Biochemist: The target is a DUF1492 domain-containing protein from Eubacteriales.

Target sequence: MSDKYKDIKKYLNRAYKCTRKKEMLEREYKQKQREVGNIRICYDEIKTNLINSKVEDKALELIKLKNDIDLHNIEIGRLRKEIEGVIDKLEDENHKKILKLRYLEYRKWRSIAEILGYTERHTGRLYNKALEEIEKIIKDVL

Starting binder: QEFSIEEIEEMFKRLIRNGDSDFLIYIVLIVIRRLRKTAPPSEFRAFLENLIEFVEEVEDENYEEFYDILEEMLKEVEEEDEDD

In silico complex, binder last:
């Protein structure tokens, strides 16, 4: 069964997905950094060309990973500003709060319900109303 | 996926601007030595000159040894090209 709000949820979730990708890259970077070893900078080794080719290959991989991590951080910032801007156009403060908790603070539904002081069922109904209202805004902006 | 020397220059400038760790400077130097071996000499010289100028503008004490190594490398490259 298709979800009526599937595309809206996907749009709002872009910052979280980008954040998860960055976190995966950070774990990969840390793993590869350990493979190079705990190297203190020794400029004499660099001048004398004592660095083996396996370390050189891993250095390039680490630079590529770090660049990709940095680019993801920039995109996360851009996406968060865009998504917050769209959410802030909502009139209802409870709708704003639930969407910000979900899509900008990345909270699980139980945590959101506890913060709002509602049951999970009531939180779900409020969320569906918030999606209905933000769909109107997104369609007008896009 | 392989990056051009211009793309590597921009990546290094970003790393330097962010004030990254000594480890990152170390691996940056390793990649620079590889570029010296593999890139066309005129392109490598231009890359090194641009990077040196950028590091100089940053004026960060943490990059002082890095700057000195780059300057020494540039002198070596210039001497090799003159072949006197």
């Amino acid at each position: 069964m298709s979800d009526k709000y599937k595309d809206i949820k996907k749009y709002l979730n872009r910052a979280y997905k980008c954040t998860r990708k960055k976190e995966m890259l950070e774990r990969e970077y840390k793993q590869k950094q350990r493979e190079v070893g705990n190297i203190r900078i020794c400029y004499d080794e660099i001048k004398t060309n004592l660095i083996n080719s396996k370390v050189e290959d891993k250095a390039l991989e680490l630079i590529k990973l770090k660049n990709d991590i940095d680019l993801h951080n920039i995109e996360i910032g851009r996406l968060r500003k865009e998504i917050e801007g769209v959410i802030d156009k909502l009139e209802d403060e409870n709708h704003k709060k639930i969407l910000k908790l979900r899509y900008l603070e990345y909270r699980k539904w139980r945590s959101i319900a506890e913060i709002l002081g509602y049951t999970e069922r009531h939180t779900g109904r409020l969320y569906n109303k918030a999606l209905e209202e933000i769909e109107k805004i997104i369609k007008d902006v896009l | 996926q392989e990056f051009s020397i211009e793309e590597i220059e921009e990546m290094f400038k970003r790393l330097i601007r962010n004030g990254d760790s000594d480890f990152l400077i170390y691996i940056v130097l390793i990649v620079i030595r590889r570029l010296r071996k593999t890139a066309p000499p005129s392109e490598f010289r231009a890359f090194l000159e641009n990077l040196i100028e950028f590091v100089e503008e940053v004026e960060d004490e943490n990059y002082e040894e890095f700057y000195d190594i780059l300057e020494e490398m540039l002198k070596e490259v210039e001497e090799e090209d003159e072949d006197d």

Structural biologist: All structures and binding changes here are computed predictions, unconfirmed by measurement.

Biochemist: The first mutant is I16L, at a position in the binder's first helix with no lasting target contact. Could it boost binding?

Structural biologist: Yes, binding is predicted to rise, and it becomes the incumbent. L16 also stays off the target, and binder L24 loses target Y29, so the contacts don't explain the gain. Leucine may simply suit the helix better.

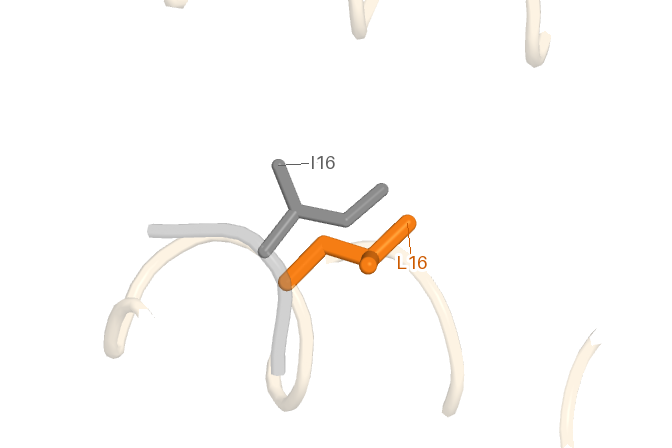
Binder substitution I16L, old side chain gray and new orange; target residues, blue in these close-ups, are too distant to appear. These views use one predicted model apiece and draw its polar contacts as dashes; the text follows the consensus of the predictions, so the two can differ.

Biochemist: Next come L15Y, Y26E and L29M. L15 rests against target I63 and K66; in helix 2, Y26 touches target I39, I41 and I46, and L29 touches Y43 and I46. Can these be regarded as beneficial?

Structural biologist: No, they are predicted to be strongly detrimental, leaving no reliable binding arrangement. A carboxylate among isoleucines is a plausible cause, though no substitution is isolated.

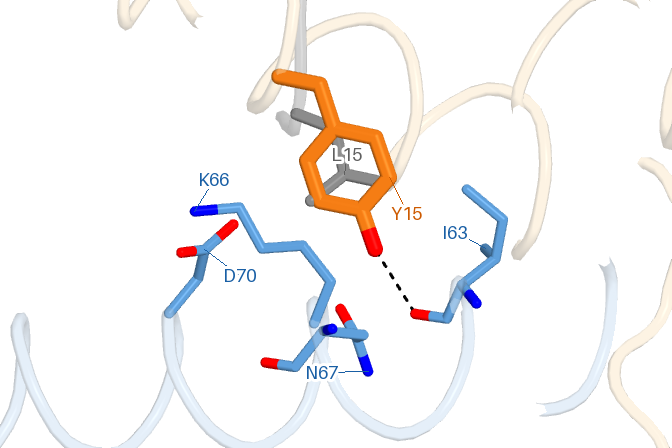
Binder L15Y with target I63, K66, N67 and D70.

Biochemist: Binder R14 hydrogen-bonds to target N67 and touches L71, I30 sits against target I51, E56 and A59, and K37 grazes N49 and E56. Do R14H, I30H and K37Q raise, lower or preserve binding?

Structural biologist: They lower predicted binding sharply, and the binder can't be placed with certainty. A polar ring at 30 may fit poorly on that largely nonpolar patch.

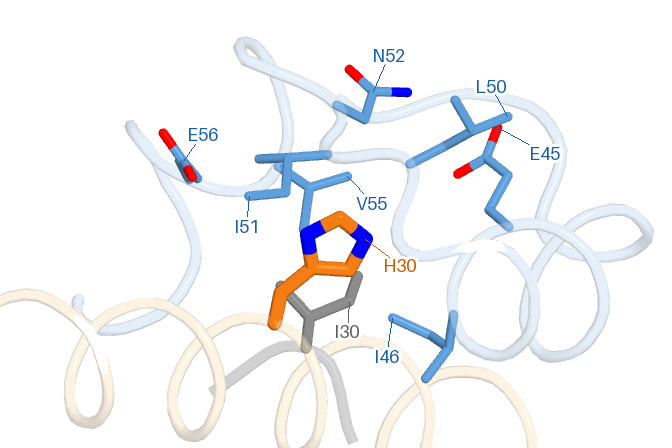
Binder I30H with target I46, I51, V55, E56 and nearby residues.

Biochemist: Could D20N, Y26L and R34V boost affinity? Binder loop residue D20 pairs with target K66, Y26 lies on the isoleucines, and R34 touches target E56 and pairs with D57.

Structural biologist: No, predicted binding stays about level, so the incumbent stands. Both salt bridges go, though V34 still touches E56. L26 meets target Y43 and I46, and binder I30 and R33 gain contacts, perhaps offsetting the losses.

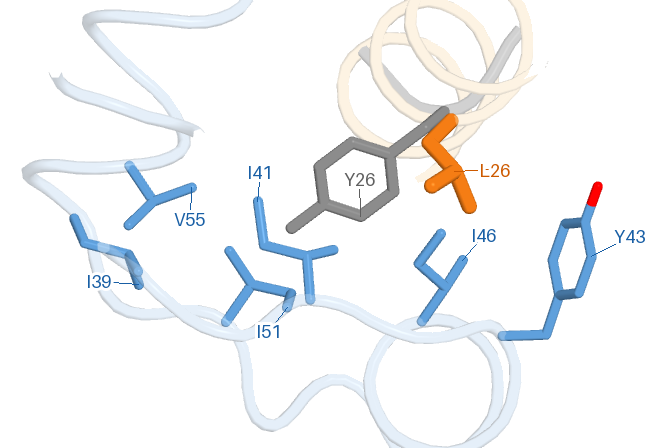
Binder Y26L with target I39, I41, Y43, I46, I51 and V55.

Biochemist: Are L15K, Y26D and I30A beneficial? They replace the side chains covering target I63, the isoleucine cluster and A59, respectively.

Structural biologist: No, the prediction is much worse, with no dependable complex. Adding two charges and shortening a third side chain probably removes too much hydrophobic contact.

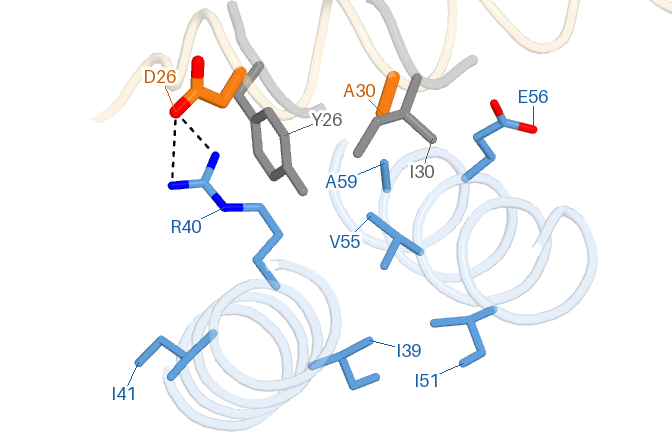
Binder Y26D and I30A with target I39, I41, I51, A59 and nearby residues.

Biochemist: Which way do D20E, F23L and I30V move binding? D20 pairs with target K66, F23 spans target Y29, Q33, V36, I39 and L62, and I30 meets I51, E56 and A59.

Structural biologist: They lower it in the prediction. V30 keeps its partners, but L23 retains only Q33. E20 still pairs with K66 while approaching the target's like-charged D70, and binder R34 loses its salt bridge. Repulsion and thinner packing may both contribute.

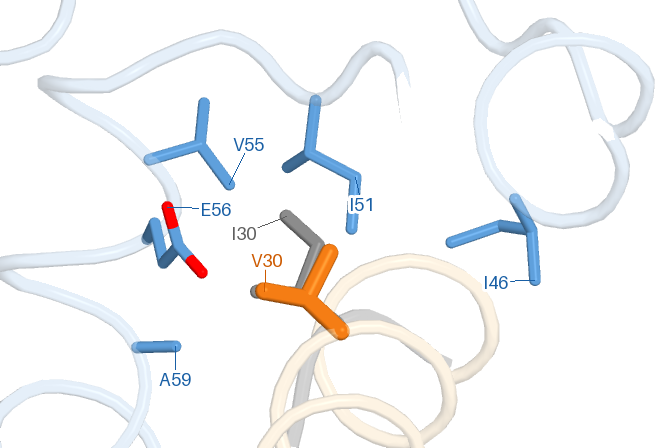
Binder I30V with target I46, I51, V55, E56 and A59.

Biochemist: Could F12W, R33M and E65R strengthen binding? F12 touches target I63, and E65, in helix 4, touches target Y43. R33 contacts target I51, hydrogen-bonds to N49's backbone and pairs with E56.

Structural biologist: No, they are expected to weaken it. W12 and R65 lose hold of the target, while M33 lies against target Y43, K47 and L50. New contacts elsewhere apparently don't repay the losses, which include arginine's polar bonds.

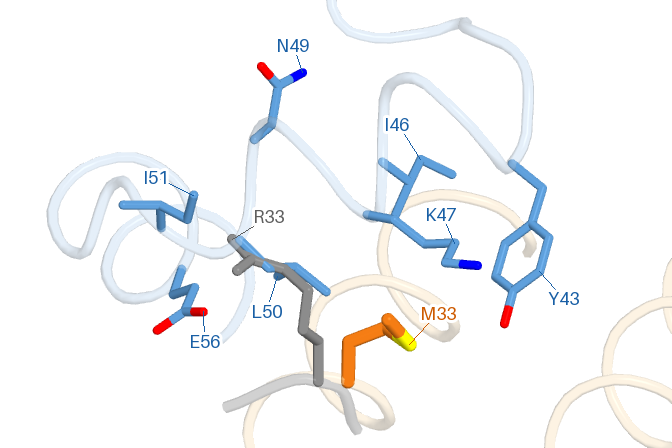
Binder R33M with target Y43, K47, N49, L50, E56 and nearby residues.

Biochemist: Would L15D, I27W and R33I be beneficial? L15 covers target I63 and K66, I27 nestles against target A59, L62 and I63, and R33 bonds to N49 and E56.

Structural biologist: No, they are computed to be very detrimental, and no convincing complex forms. Tryptophan may crowd the site at 27, and aspartate is a poor partner for I63.

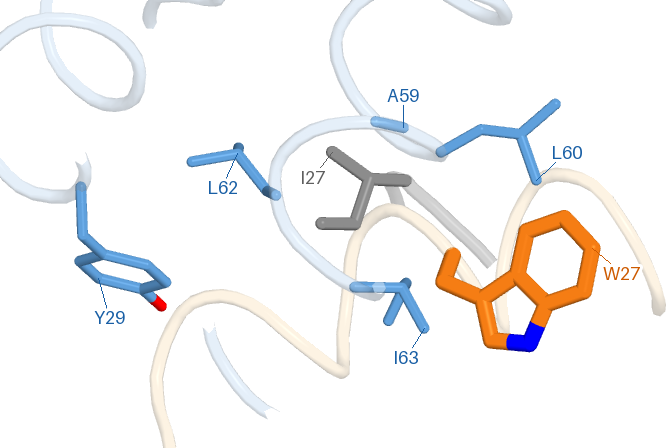
Binder I27W with target Y29, A59, L60, L62 and I63.

Biochemist: Y26F alone removes the hydroxyl from the ring touching target I39, I41 and I46. Does it raise, lower or preserve binding?

Structural biologist: It roughly preserves predicted binding and isn't adopted. F26 keeps I39 and I46, suggesting the hydroxyl adds little on this greasy surface.

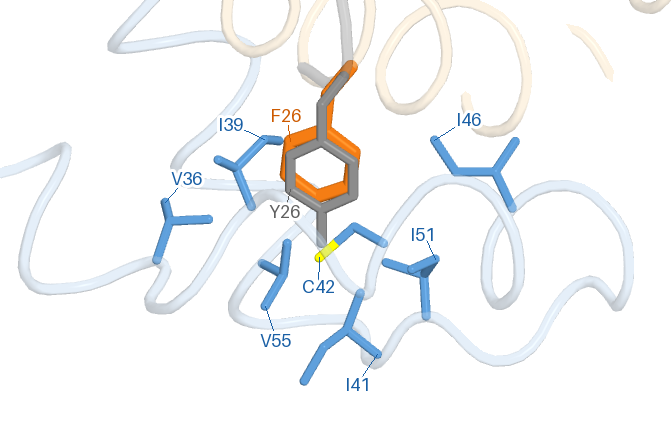
Binder Y26F with target I39, I41, I46 and nearby residues.

Biochemist: Could F12M, L15W and F23E boost binding? F12 and L15 share target I63, and F23 has its broad contact around target Q33.

Structural biologist: No, modelled binding stays about level, and the incumbent remains. M12 lets go, but W15 keeps I63 and K66 and hydrogen-bonds to target D70, so a large ring can fit there. E23 hydrogen-bonds to Q33. Polar gains may balance lost packing.

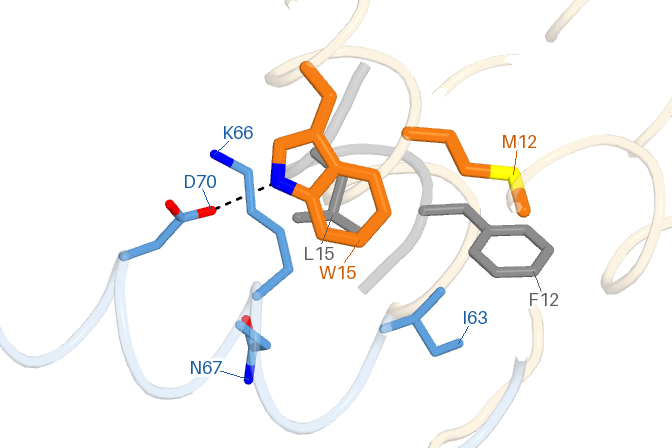
Binder L15W and F12M with target I63, K66, N67 and D70.

Biochemist: Can R14Y, I27F and L29F be considered beneficial? R14 bonds to target N67, I27 meets target A59, L62 and I63, and L29 meets Y43 and I46.

Structural biologist: No, predicted binding falls steeply, and the binder's placement becomes uncertain. As with tryptophan, a ring at 27 may be too bulky, though either other substitution could be responsible.

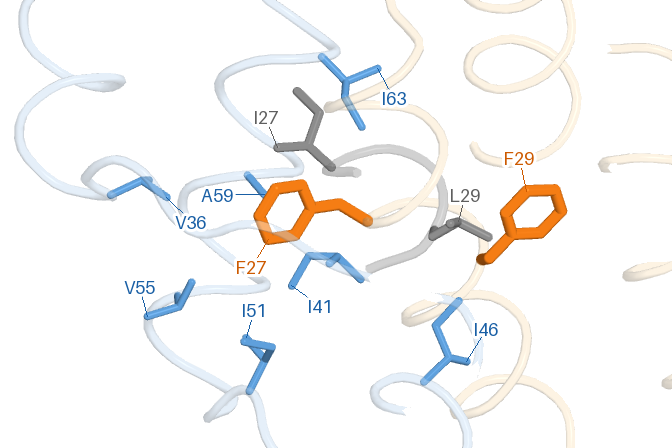
Binder I27F and L29F with target I46, A59, I63 and nearby residues.

Biochemist: What about F23E, Y26I and I69E? F23 lies around target Q33, Y26 on the isoleucines, and I69, in helix 4, against target Y43. Does binding rise, fall or hold?

Structural biologist: It rises in the prediction, and all three enter the incumbent. E23 hydrogen-bonds to Q33, and I26 meets target I39, R40 and Y43. E69 hydrogen-bonds to Y43 and pairs with target K47, while binder I27 and I30 gain I39 and Y43, respectively. The likely benefit is a repacked hydrophobic centre with matched polar groups at its rim.

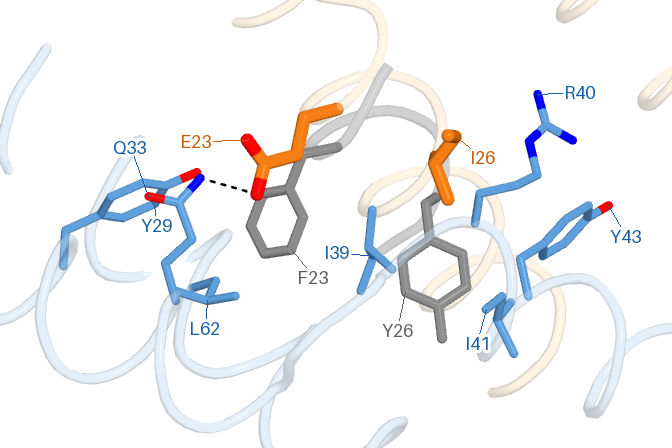
Binder Y26I and F23E with target Q33, I39, R40, Y43 and nearby residues.

Biochemist: Could I27L, R34K and K37R boost affinity? I27 now touches target I39, A59, L62 and I63; R34 pairs with target D57, and K37 with E56.

Structural biologist: Yes, predicted affinity improves, and all three are kept. L27 has the same partners, both salt bridges persist, and R37 adds target I51. Binder E23 also bonds to target Y29. These conservative substitutions may refine the fit, but the credit can't be divided.

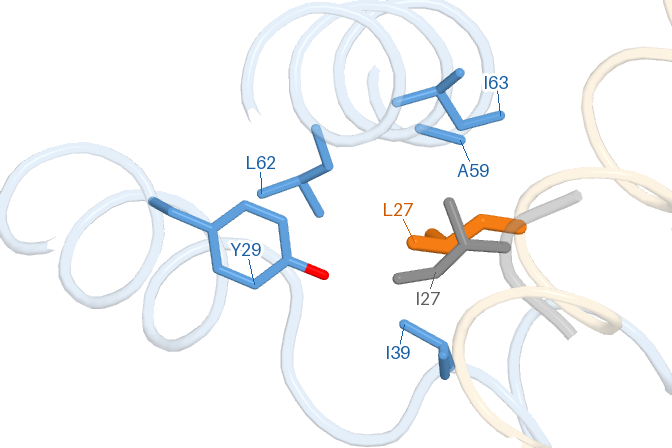
Binder I27L with target Y29, I39, A59, L62 and I63.

Biochemist: Are F3A, L15K and L29F beneficial? F3, in the binder's opening loop, leans on target K64; L15 now touches target K66 and N67, and L29 touches Y43.

Structural biologist: No, they are predicted to be highly detrimental. K15 pairs with target D70 and F29 adds I46, but A3 hardly reaches K64, binder I26 loses I39 and R40, and binder D20 nears D70. The new salt bridge apparently can't compensate for lost packing and repulsion.

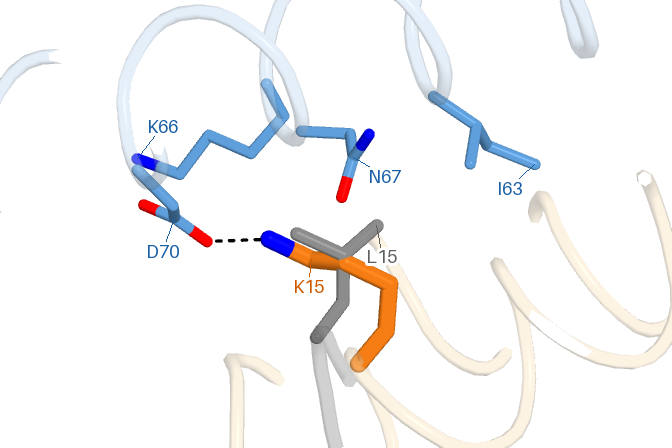
Binder L15K with target I63, K66, N67 and D70.

Biochemist: F12H replaces a ring touching target I63, while L27I and R37K restore earlier residues at the A59 patch and beside target E56 and I51. Do they raise, lower or preserve binding?

Structural biologist: They lower computed binding greatly. H12 loses I63, K37 loses I51, and I27 keeps its partners. Binder I30 and V31 also shed contacts. Both restored residues served in earlier incumbents, which casts suspicion on the more polar H12 without proving it.

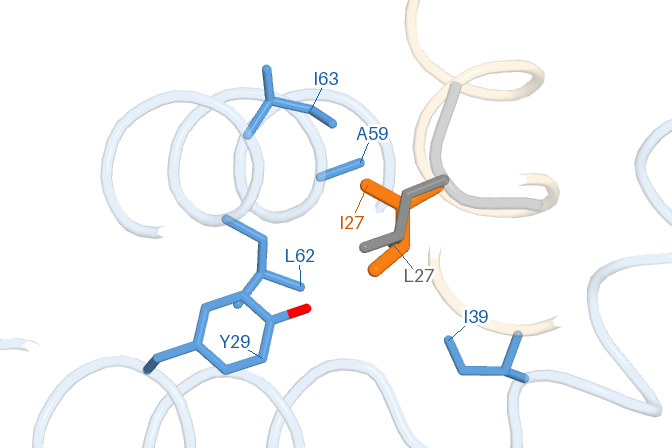
Binder L27I with target Y29, I39, A59, L62 and I63.

Biochemist: Could R14Q, G19H and S42E boost binding? R14 bonds to target N67 and touches L71. Neither G19, in a loop, nor S42, in helix 3, has a persistent target contact.

Structural biologist: Yes, binding is predicted to improve, making this the incumbent. H19 rests against target K66 and D70 and hydrogen-bonds to D70. Q14 bonds to N67's backbone, and the backbones of binder M11 and L15 bond to N67 too. E42 stays off the target. That hydrogen-bond network plausibly explains the gain.

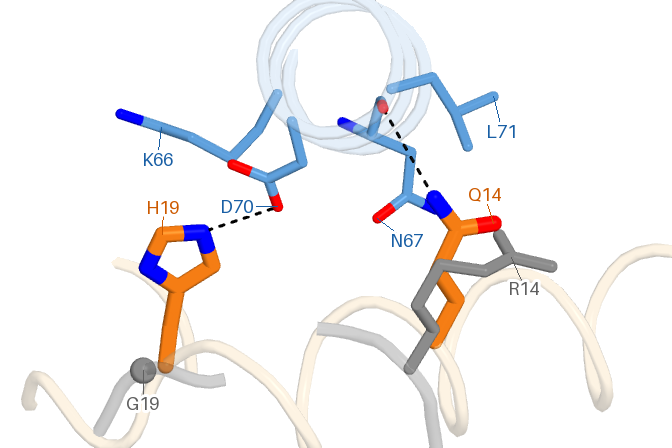
Binder R14Q and G19H with target K66, N67, D70 and L71.

Biochemist: Can I30L alone be regarded as beneficial? I30 now touches target I39, Y43, I46, V55, E56 and A59.

Structural biologist: No, it is predicted to be detrimental. L30 loses I39 and V55, and binder M11 and Q14 lose their hydrogen bonds to N67. Since the two side chains are isomers, isoleucine's branching probably fits this pocket better.

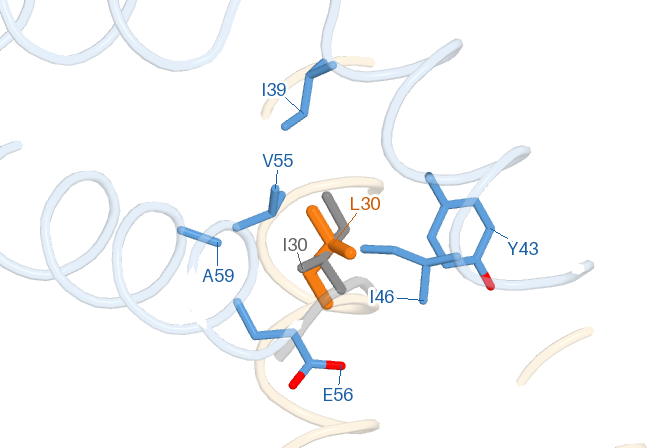
Binder I30L with target I39, Y43, I46, V55, E56 and A59.

Biochemist: Which design is best overall?

Structural biologist: The incumbent carrying R14Q, I16L, G19H, F23E, Y26I, I27L, R34K, K37R, S42E and I69E. It is predicted to bind far better than the start, with a confidently modelled interface.

Final binder: QEFSIEEIEEMFKQLLRNHDSDELIILVLIVIRKLRRTAPPEEFRAFLENLIEFVEEVEDENYEEFYDELEEMLKEVEEEDEDD

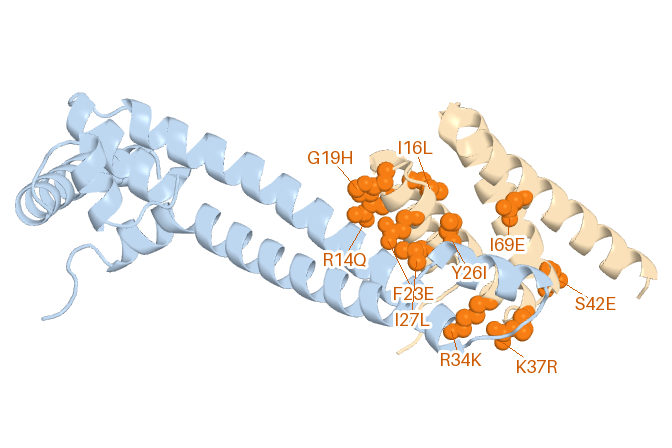
The final complex, target pale blue and binder pale orange, with side chains that differ from the start as orange spheres.

Biochemist: What does this target want from a binder?

Structural biologist: The predictions favor a hydrophobic centre on helix 2: binder I26, L27, L29, I30 and V31 cover target I39, Y43, I46, V55, A59, L60, L62 and I63. Isoleucine is preferred at 30, while 26 accepts several nonpolar shapes. Binder M11, F12 and L15 extend the cover over I63, with F3 against K64.

Around the rim, they favor polar partners: binder Q14 for target N67, H19 for D70, E23 for Q33, R33 and E69 for Y43, and the positive K34 and R37 for D57 and E56.

They disfavor charges at binder positions 15 and 26, aromatic rings at 27, and smaller or polar residues at 30, although those warnings all come from mutants with several substitutions.